Fitting a minibinder to a MarR family regulator

A protein surface that mixes greasy side chains with charges and exposed backbone poses a double problem. A partner must cover the nonpolar parts closely without leaving the polar groups between them stripped of water and unpaired. The surface here belongs to a DNA-binding MarR family transcriptional regulator from an unclassified Novosphingobium, possibly one domain of it, and the binder has 93 residues. All structures are computed, and every judgment of binding rests on how their interfaces score, with nothing measured.

Target: MGLLSENAGLSATRNPPCAANANDNAVKQWMEFKDCKEIAKAFYRFRRRRDDIFPEGIFADPAWDILLDLYISEVEGKKISITSACAAACVPATTALRWLSVLEERGLIVRIDDPNDNRRSFVRITGDAVYKITNLISKF

Starting binder: SLREALRRLVREIRQSSRSANPSAPARAFFIGDAADVEEVARAVAEIDPRVRAKFIPLGSSEPESQRALLVLEFPSVAAMRRFLARLERRAAQ

Computed backbone of the complex, before any changes:
Amino acid sequence: MGLLSENAGLSATRNPPCAANANDNAVKQWMEFKDCKEIAKAFYRFRRRRDDIFPEGIFADPAWDILLDLYISEVEGKKISITSACAAACVPATTALRWLSVLEERGLIVRIDDPNDNRRSFVRITGDAVYKITNLISKF
Amino acid sequence: SLREALRRLVREIRQSSRSANPSAPARAFFIGDAADVEEVARAVAEIDPRVRAKFIPLGSSEPESQRALLVLEFPSVAAMRRFLARLERRAAQ
Repeated sequence: MGLLSENAGLSATRNPPCAANANDNAVKQWMEFKDCKEIAKAFYRFRRRRDDIFPEGIFADPAWDILLDLYISEVEGKKISITSACAAACVPATTALRWLSVLEERGLIVRIDDPNDNRRSFVRITGDAVYKITNLISKF
Repeated sequence: SLREALRRLVREIRQSSRSANPSAPARAFFIGDAADVEEVARAVAEIDPRVRAKFIPLGSSEPESQRALLVLEFPSVAAMRRFLARLERRAAQ
């Protein structure tokens, strides 16, 4: 019972799952059930729609686009190759690879070798990054 | 399996426990299918009921396919290291 007693609200707080820090007045803002996966997808699509309207290259945030894509994939339980993660950045592949290295250095992603083919690597978002993004999205 | 899930948690905690400052607060994370995350949370509580744990559902499109995040909070890296030793024994069984 230690986990449940320390987090007694976890089993007893059925819905909404992201209302833990809301004060009484903020509870109204939480009445809608939030689907963090669908919100993250909407954010990613919005950025692609913005790029369609404005000239390519004047809005770029490859680190964020990579993290959003990996977040969505992690919530879906999907593995993402390094090539696919680079494509999500919407910049040339060499630039995307540099950003993957920065994200890895900062502990936001990890590279995982394919156990069935040691020439393949996958990229996963870390739990710390998932926690941060989930908290950010839950306030939207 | 639970054993495989606990081995994954061991790897996560080993990585997180490499801080040079043993008195710094620490967190460890486990992501998976909600049922697996619940099993891991129960095992953590059996090992040490004083570990603070948060269960965070991720997405809600299909309840049976829902993923979740478990956040374990330790007052210090030293406390996390002590928990790790117990977890390693549990994961080996």

The binder starts with its three-stranded sheet against the target's helices. Its Arg27, Phe29, Ile56, Leu69 and Val71 surround the target's Tyr131, while its Arg67 forms a salt bridge with the target's Glu74. Each round alters the parent sequence, the best design so far, and is compared with it. Wherever a variant has a reliable modelled pose, that pose also shifts, so explanations are inferences.

The first round makes S60G, and predicted affinity stays about level. This binder loop position only grazes the target, near Asp35, with either residue, so the serine hydroxyl seems to contribute little. The parent is retained.

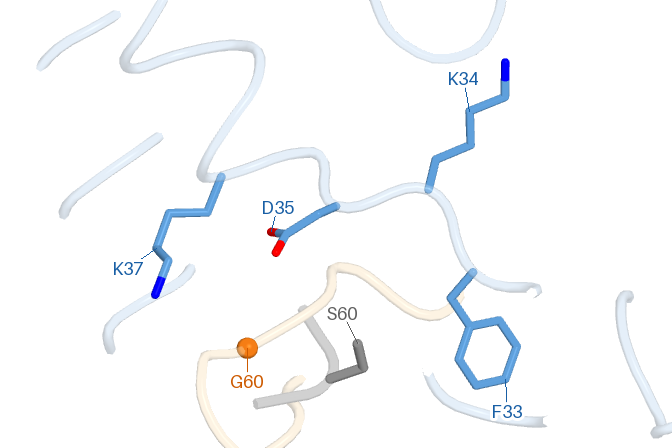
S60G beside the target's Lys34, Asp35 and Lys37, with the old side chain gray, the new one orange and target residues blue. Only one of the repeated predictions is pictured each time, with dashes for its possible hydrogen bonds; the description keeps to bonds found in a majority of the models.

K54M and I56T, both in the binder's second strand, are predicted to destabilize the complex and are dropped. Methionine cannot replace the hydrogen bond from Lys54 to the target's Tyr131, and the smaller, more polar threonine loses isoleucine's packing on that ring. Either loss could be responsible.

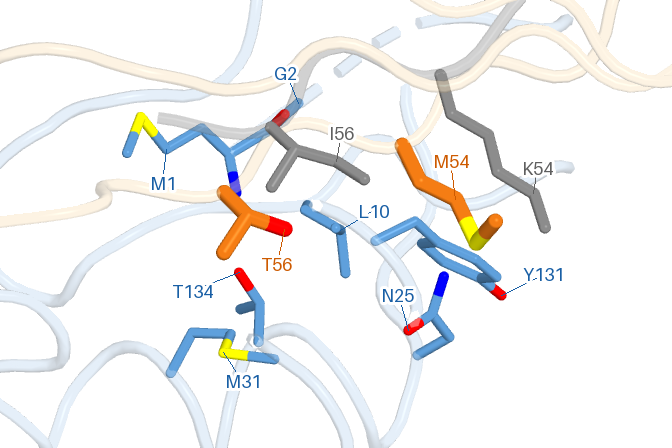
K54M and I56T with the target's Met31, Tyr131 and Thr134.

Next come R27L and F29H in the first strand, with S60N in the loop. Together they are expected to reduce affinity sharply, and no reliable pose emerges. In the parent, Phe29 covers the target's Gly127, Asp128 and Tyr131. A more polar histidine may suit that patch poorly, but the three effects cannot be separated.

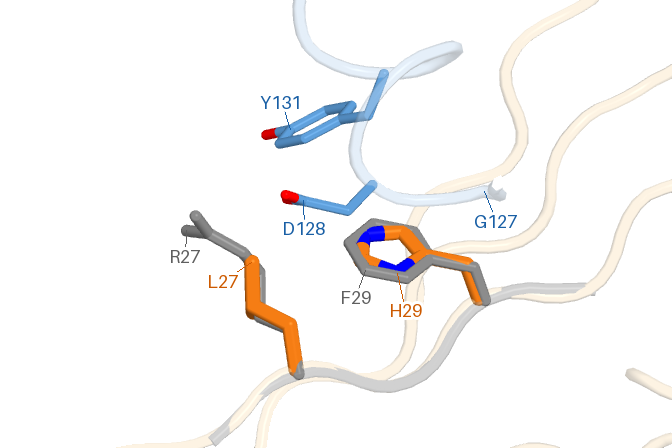
F29H and R27L laid onto the parent's pose, by the target's Gly127, Asp128 and Tyr131.

With F55M, in the second strand, the complex is predicted to be about as stable as before. Neither side chain holds a steady contact with the target, and phenylalanine stays.

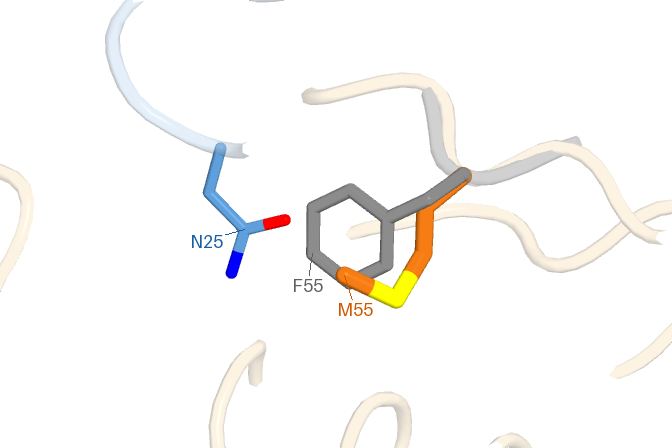
F55M near the target's Asn25, with the old binder laid onto the new pose.

Round five combines I31L, P57L and S60G, and is expected to enhance affinity. In the binder's first strand, Leu31 keeps isoleucine's contacts with the target's Glu74 and Val130 and adds Gly127. Leu57 packs against the target's Trp30, where proline merely brushed the target's Pro17, and also supplies a backbone NH that proline lacks. Since S60G alone was neutral, the leucines are the likelier contributors. All three changes enter the parent sequence.

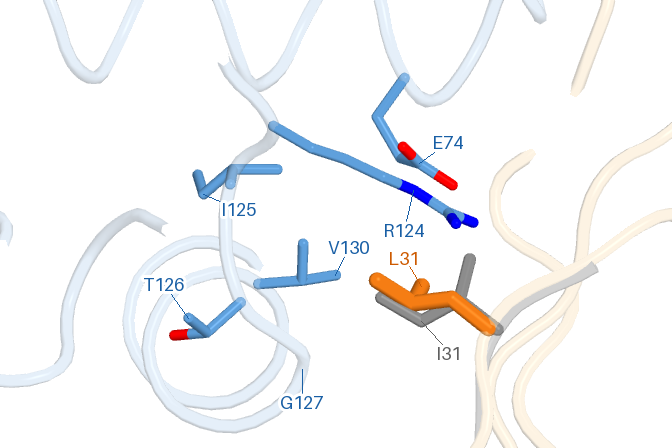
I31L among the target's Glu74, Gly127 and Val130, with the old binder laid onto the new pose.

K54Q makes no appreciable difference to predicted stability. The hydrogen bond to the target's Tyr131 disappears, while the backbone of the binder's Gly60 gains one to the target's Lys37. The lysine's bond thus looks dispensable, or at least easily offset, but the change is not adopted.

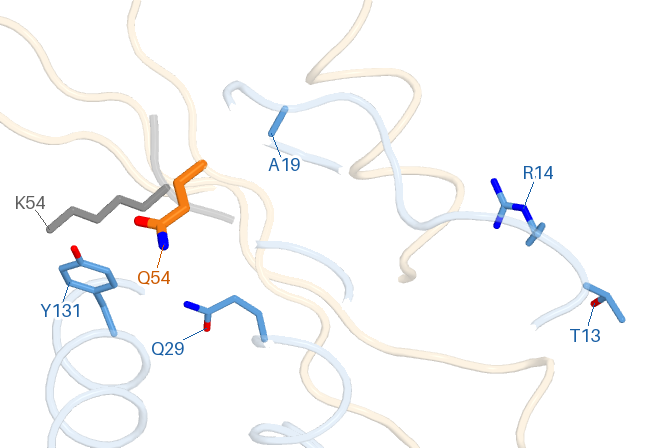
K54Q with the target's Gln29 and Tyr131.

Pairing K54Y with L57W also leaves expected affinity much the same. The binder's Tyr54 preserves the hydrogen bond to the target's Tyr131, and its Arg27 gains another. Trp57 spreads over the target's Pro16, Pro17 and Trp30, but the binder's Leu58 loses the target's Val75. Gains and losses may cancel, and the parent stands.

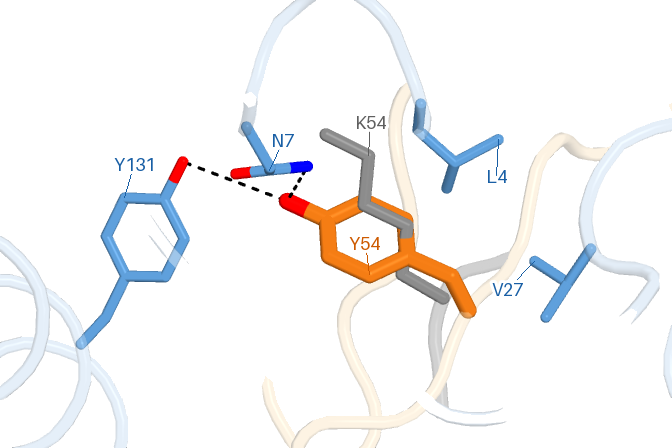
K54Y near the target's Val27 and Tyr131, with the old binder laid onto the new pose.

R42W in the second helix, with I56W and L57T, is predicted to destabilize the complex severely. No dependable pose remains to interpret. Tryptophan may be too bulky for the place of Ile56 beside the target's Tyr131, and threonine offers the target's Trp30 less nonpolar surface than leucine does.

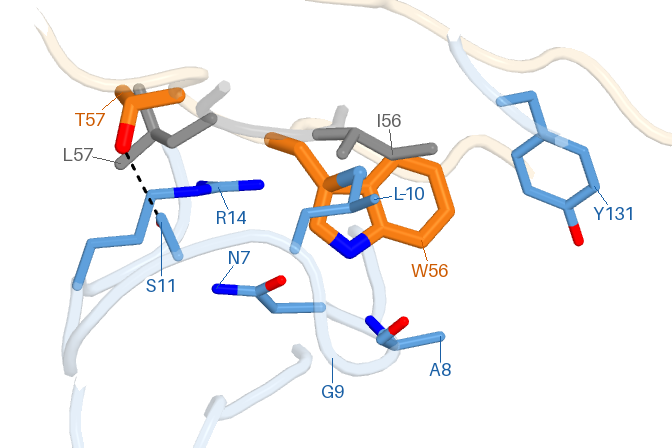
I56W and L57T with the target's Leu10, Arg14 and Tyr131.

A reduction in affinity is expected from R27P with F29M. Met29 touches the same three target residues as phenylalanine, whereas Pro27 gives up arginine's packing on the target's Tyr131. That loss, proline's poor fit in a strand, or the exchange of a flat ring for a flexible chain could each matter. Neither change is kept.

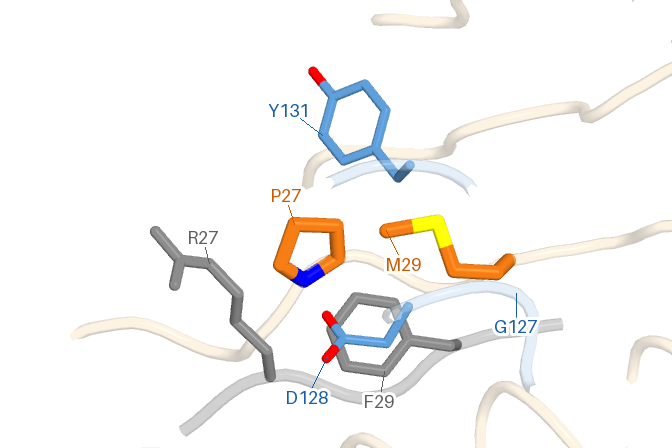
F29M and R27P with the target's Gly127, Asp128 and Tyr131.

L69N, in the third strand, is predicted to stabilize the complex. Leucine leaned on the target's Tyr131, but asparagine packs against the target's Gly127 and Val130 and hydrogen-bonds to the Gly127 backbone. Glycine leaves its main chain accessible, and a short amide plausibly satisfies it as no hydrocarbon can. This variant becomes the parent.

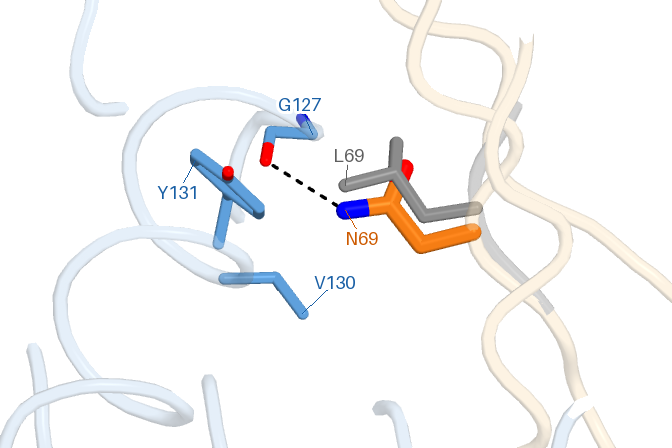
L69N with the target's Gly127, Val130 and Tyr131.

Predicted stability hardly moves with A53T, in the second strand. Alanine just reaches the target's Gln29, and threonine has no lasting contact. New hydrogen bonds from the binder's Gly60 and Ser61 bring no evident net benefit, so alanine remains.

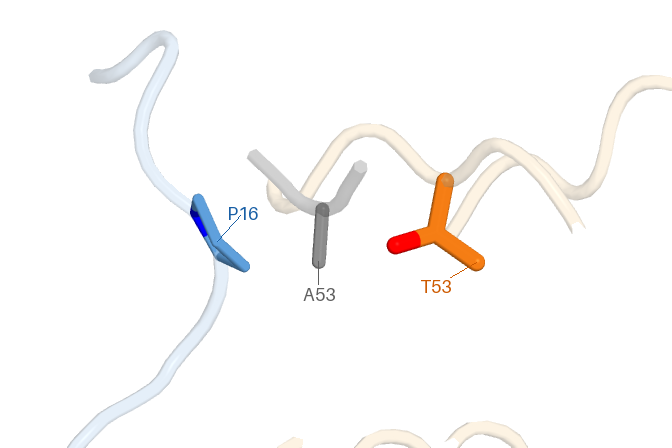
A53T near the target's Pro16.

Changing three consecutive residues, I56F, L57F and L58I, is expected to reduce affinity. Phe56 touches the target's Phe33 as well as Tyr131, Phe57 reaches the target's Pro16 and Trp30, and Ile58 keeps leucine's partners, the target's Val75 and Val130. These broader contacts do not explain the decline, and the set is discarded.

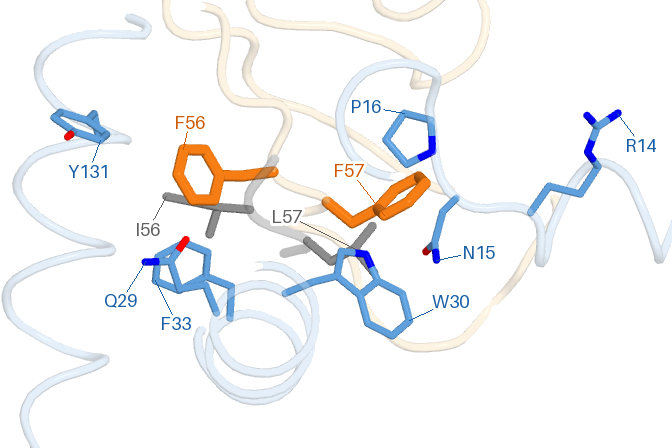
I56F and L57F with the target's Pro16, Trp30, Phe33 and Tyr131.

R27K is predicted to be roughly neutral. Lysine lies against the target's Tyr131 as arginine does, suggesting that either long, cationic side chain serves. The binder's Arg67 loses contact with the target's Gly77, and the parent is unchanged.

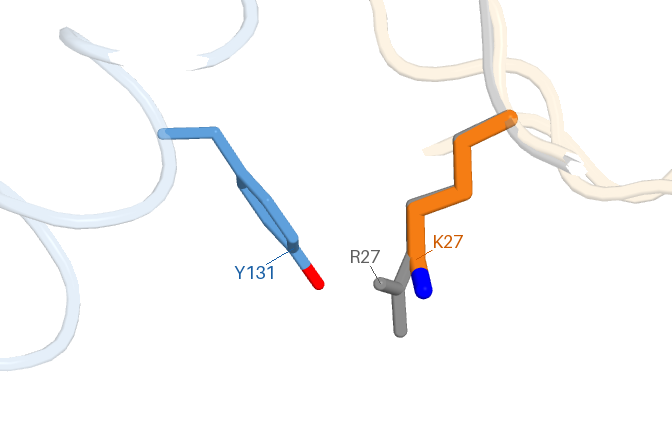
R27K beside the target's Tyr131, with the old binder laid onto the new pose.

I56L on its own is predicted to destabilize the complex and is set aside. Leucine still meets the target's Tyr131 and adds Phe33, so lost contact is no explanation. Isoleucine branches at the beta carbon and favors strands, and that shape combined with its nonpolar bulk may be what counts. Threonine shares only the branching, and the aromatics share only the hydrophobicity.

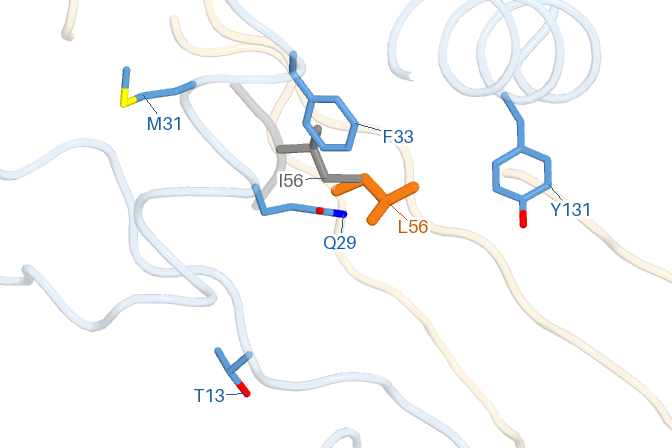
I56L with the target's Met31, Phe33 and Tyr131.

When F55M, I56L and L58K are made together, expected affinity falls steeply. Met55 forms backbone hydrogen bonds with the target's Gln29 and Met31, but Leu56 leaves the target's Tyr131, and Lys58 abandons the target's Val75 and Val130. The drop exceeds that of I56L alone, and F55M was neutral in an earlier parent, which casts suspicion on a charge placed opposite two valines. The parent is kept.

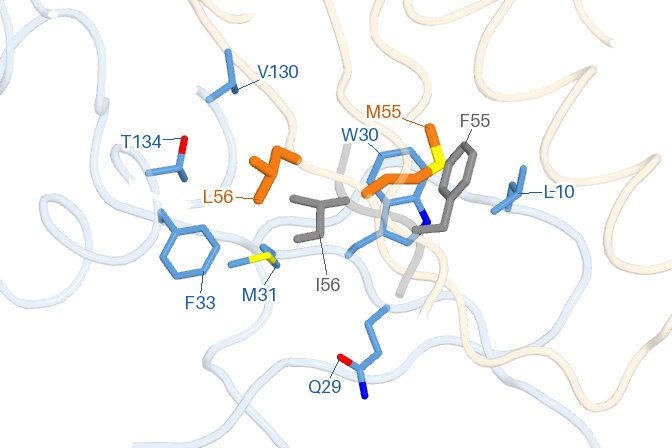
I56L and F55M with the target's Gln29, Trp30, Met31 and Phe33.

V37A in the second helix and Q66P in a loop are together expected to enhance affinity. Neither position touches the target steadily, before or after. Elsewhere, the binder's Ala53 and Phe55 gain backbone hydrogen bonds to the target's Lys28 and Gln29, and its Lys54 packs on that glutamine. The effect is presumably indirect, through the binder's shape or rigidity, and both changes are carried forward.

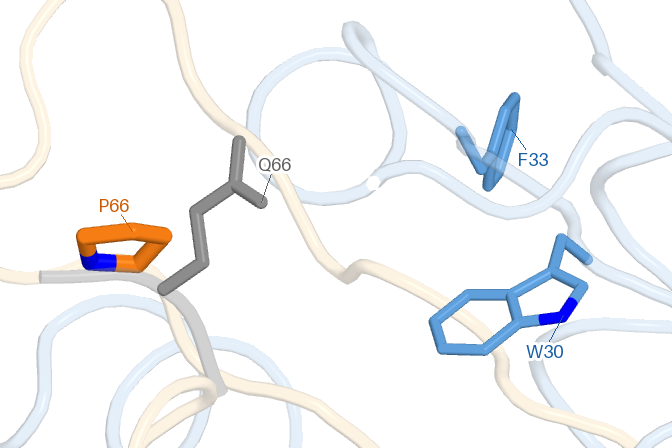
Q66P with the target's Trp30 and Phe33.

For L31Y with the loop change V51L, the prediction is a greatly destabilized complex with no credible pose. The parent's Leu31 nestles among the target's Glu74, Ile125, Gly127 and Val130, a space that tyrosine may overfill. Val51 only skims the target's Ala26, though its replacement cannot be cleared of a role.

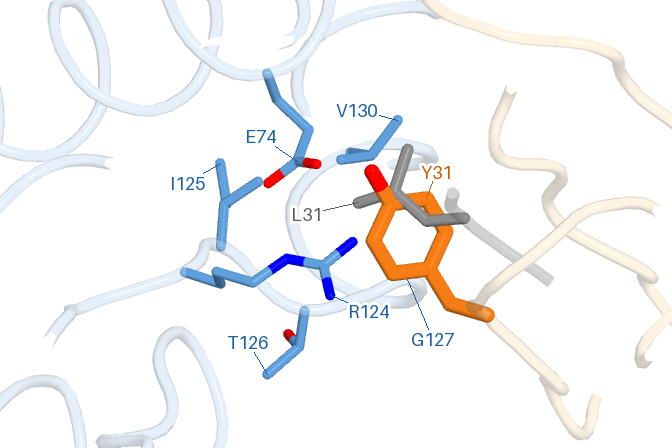
L31Y among the target's Glu74, Ile125, Gly127 and Val130.

The best design is the one from round sixteen, carrying I31L, V37A, P57L, S60G, Q66P and L69N. Its interface is modelled with confidence, and its predicted affinity is far above that of the starting binder.

Final binder: SLREALRRLVREIRQSSRSANPSAPARAFFLGDAADAEEVARAVAEIDPRVRAKFILLGGSEPESPRANLVLEFPSVAAMRRFLARLERRAAQ

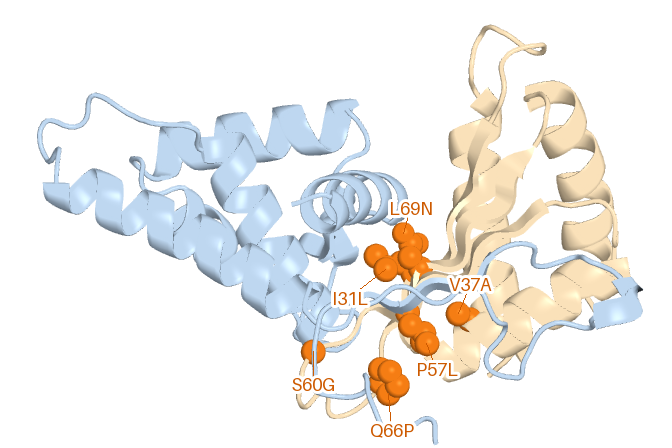
The final complex, with the target pale blue, the binder pale orange and side chains that differ from the start as orange spheres.

For this target, the predictions favor a binder that works on two adjoining surfaces. On the target's helices, Tyr131 is best enclosed by the binder's Phe29, Ile56 and Val71, with arginine or lysine at 27 and some latitude at 54. The binder's Leu31 and Leu58 provide aliphatic cover for the target's Val130 and Val75, a short amide at 69 meets the backbone of the target's Gly127, and Arg67 pairs with the target's Glu74. Along the second surface, binder residues 53, 55, 57 and 59 form backbone hydrogen bonds with the target's stretch from Ala26 to Phe33, which argues against proline at 57.

The predictions disfavor replacing Ile56, even with its isomer. On the weaker evidence of combined changes, they also disfavor a large ring at 31, a charge at 58, proline at 27 and loss of the phenyl ring at 29. Well-fitted side chains and paired backbone appear to count for more here than added bulk.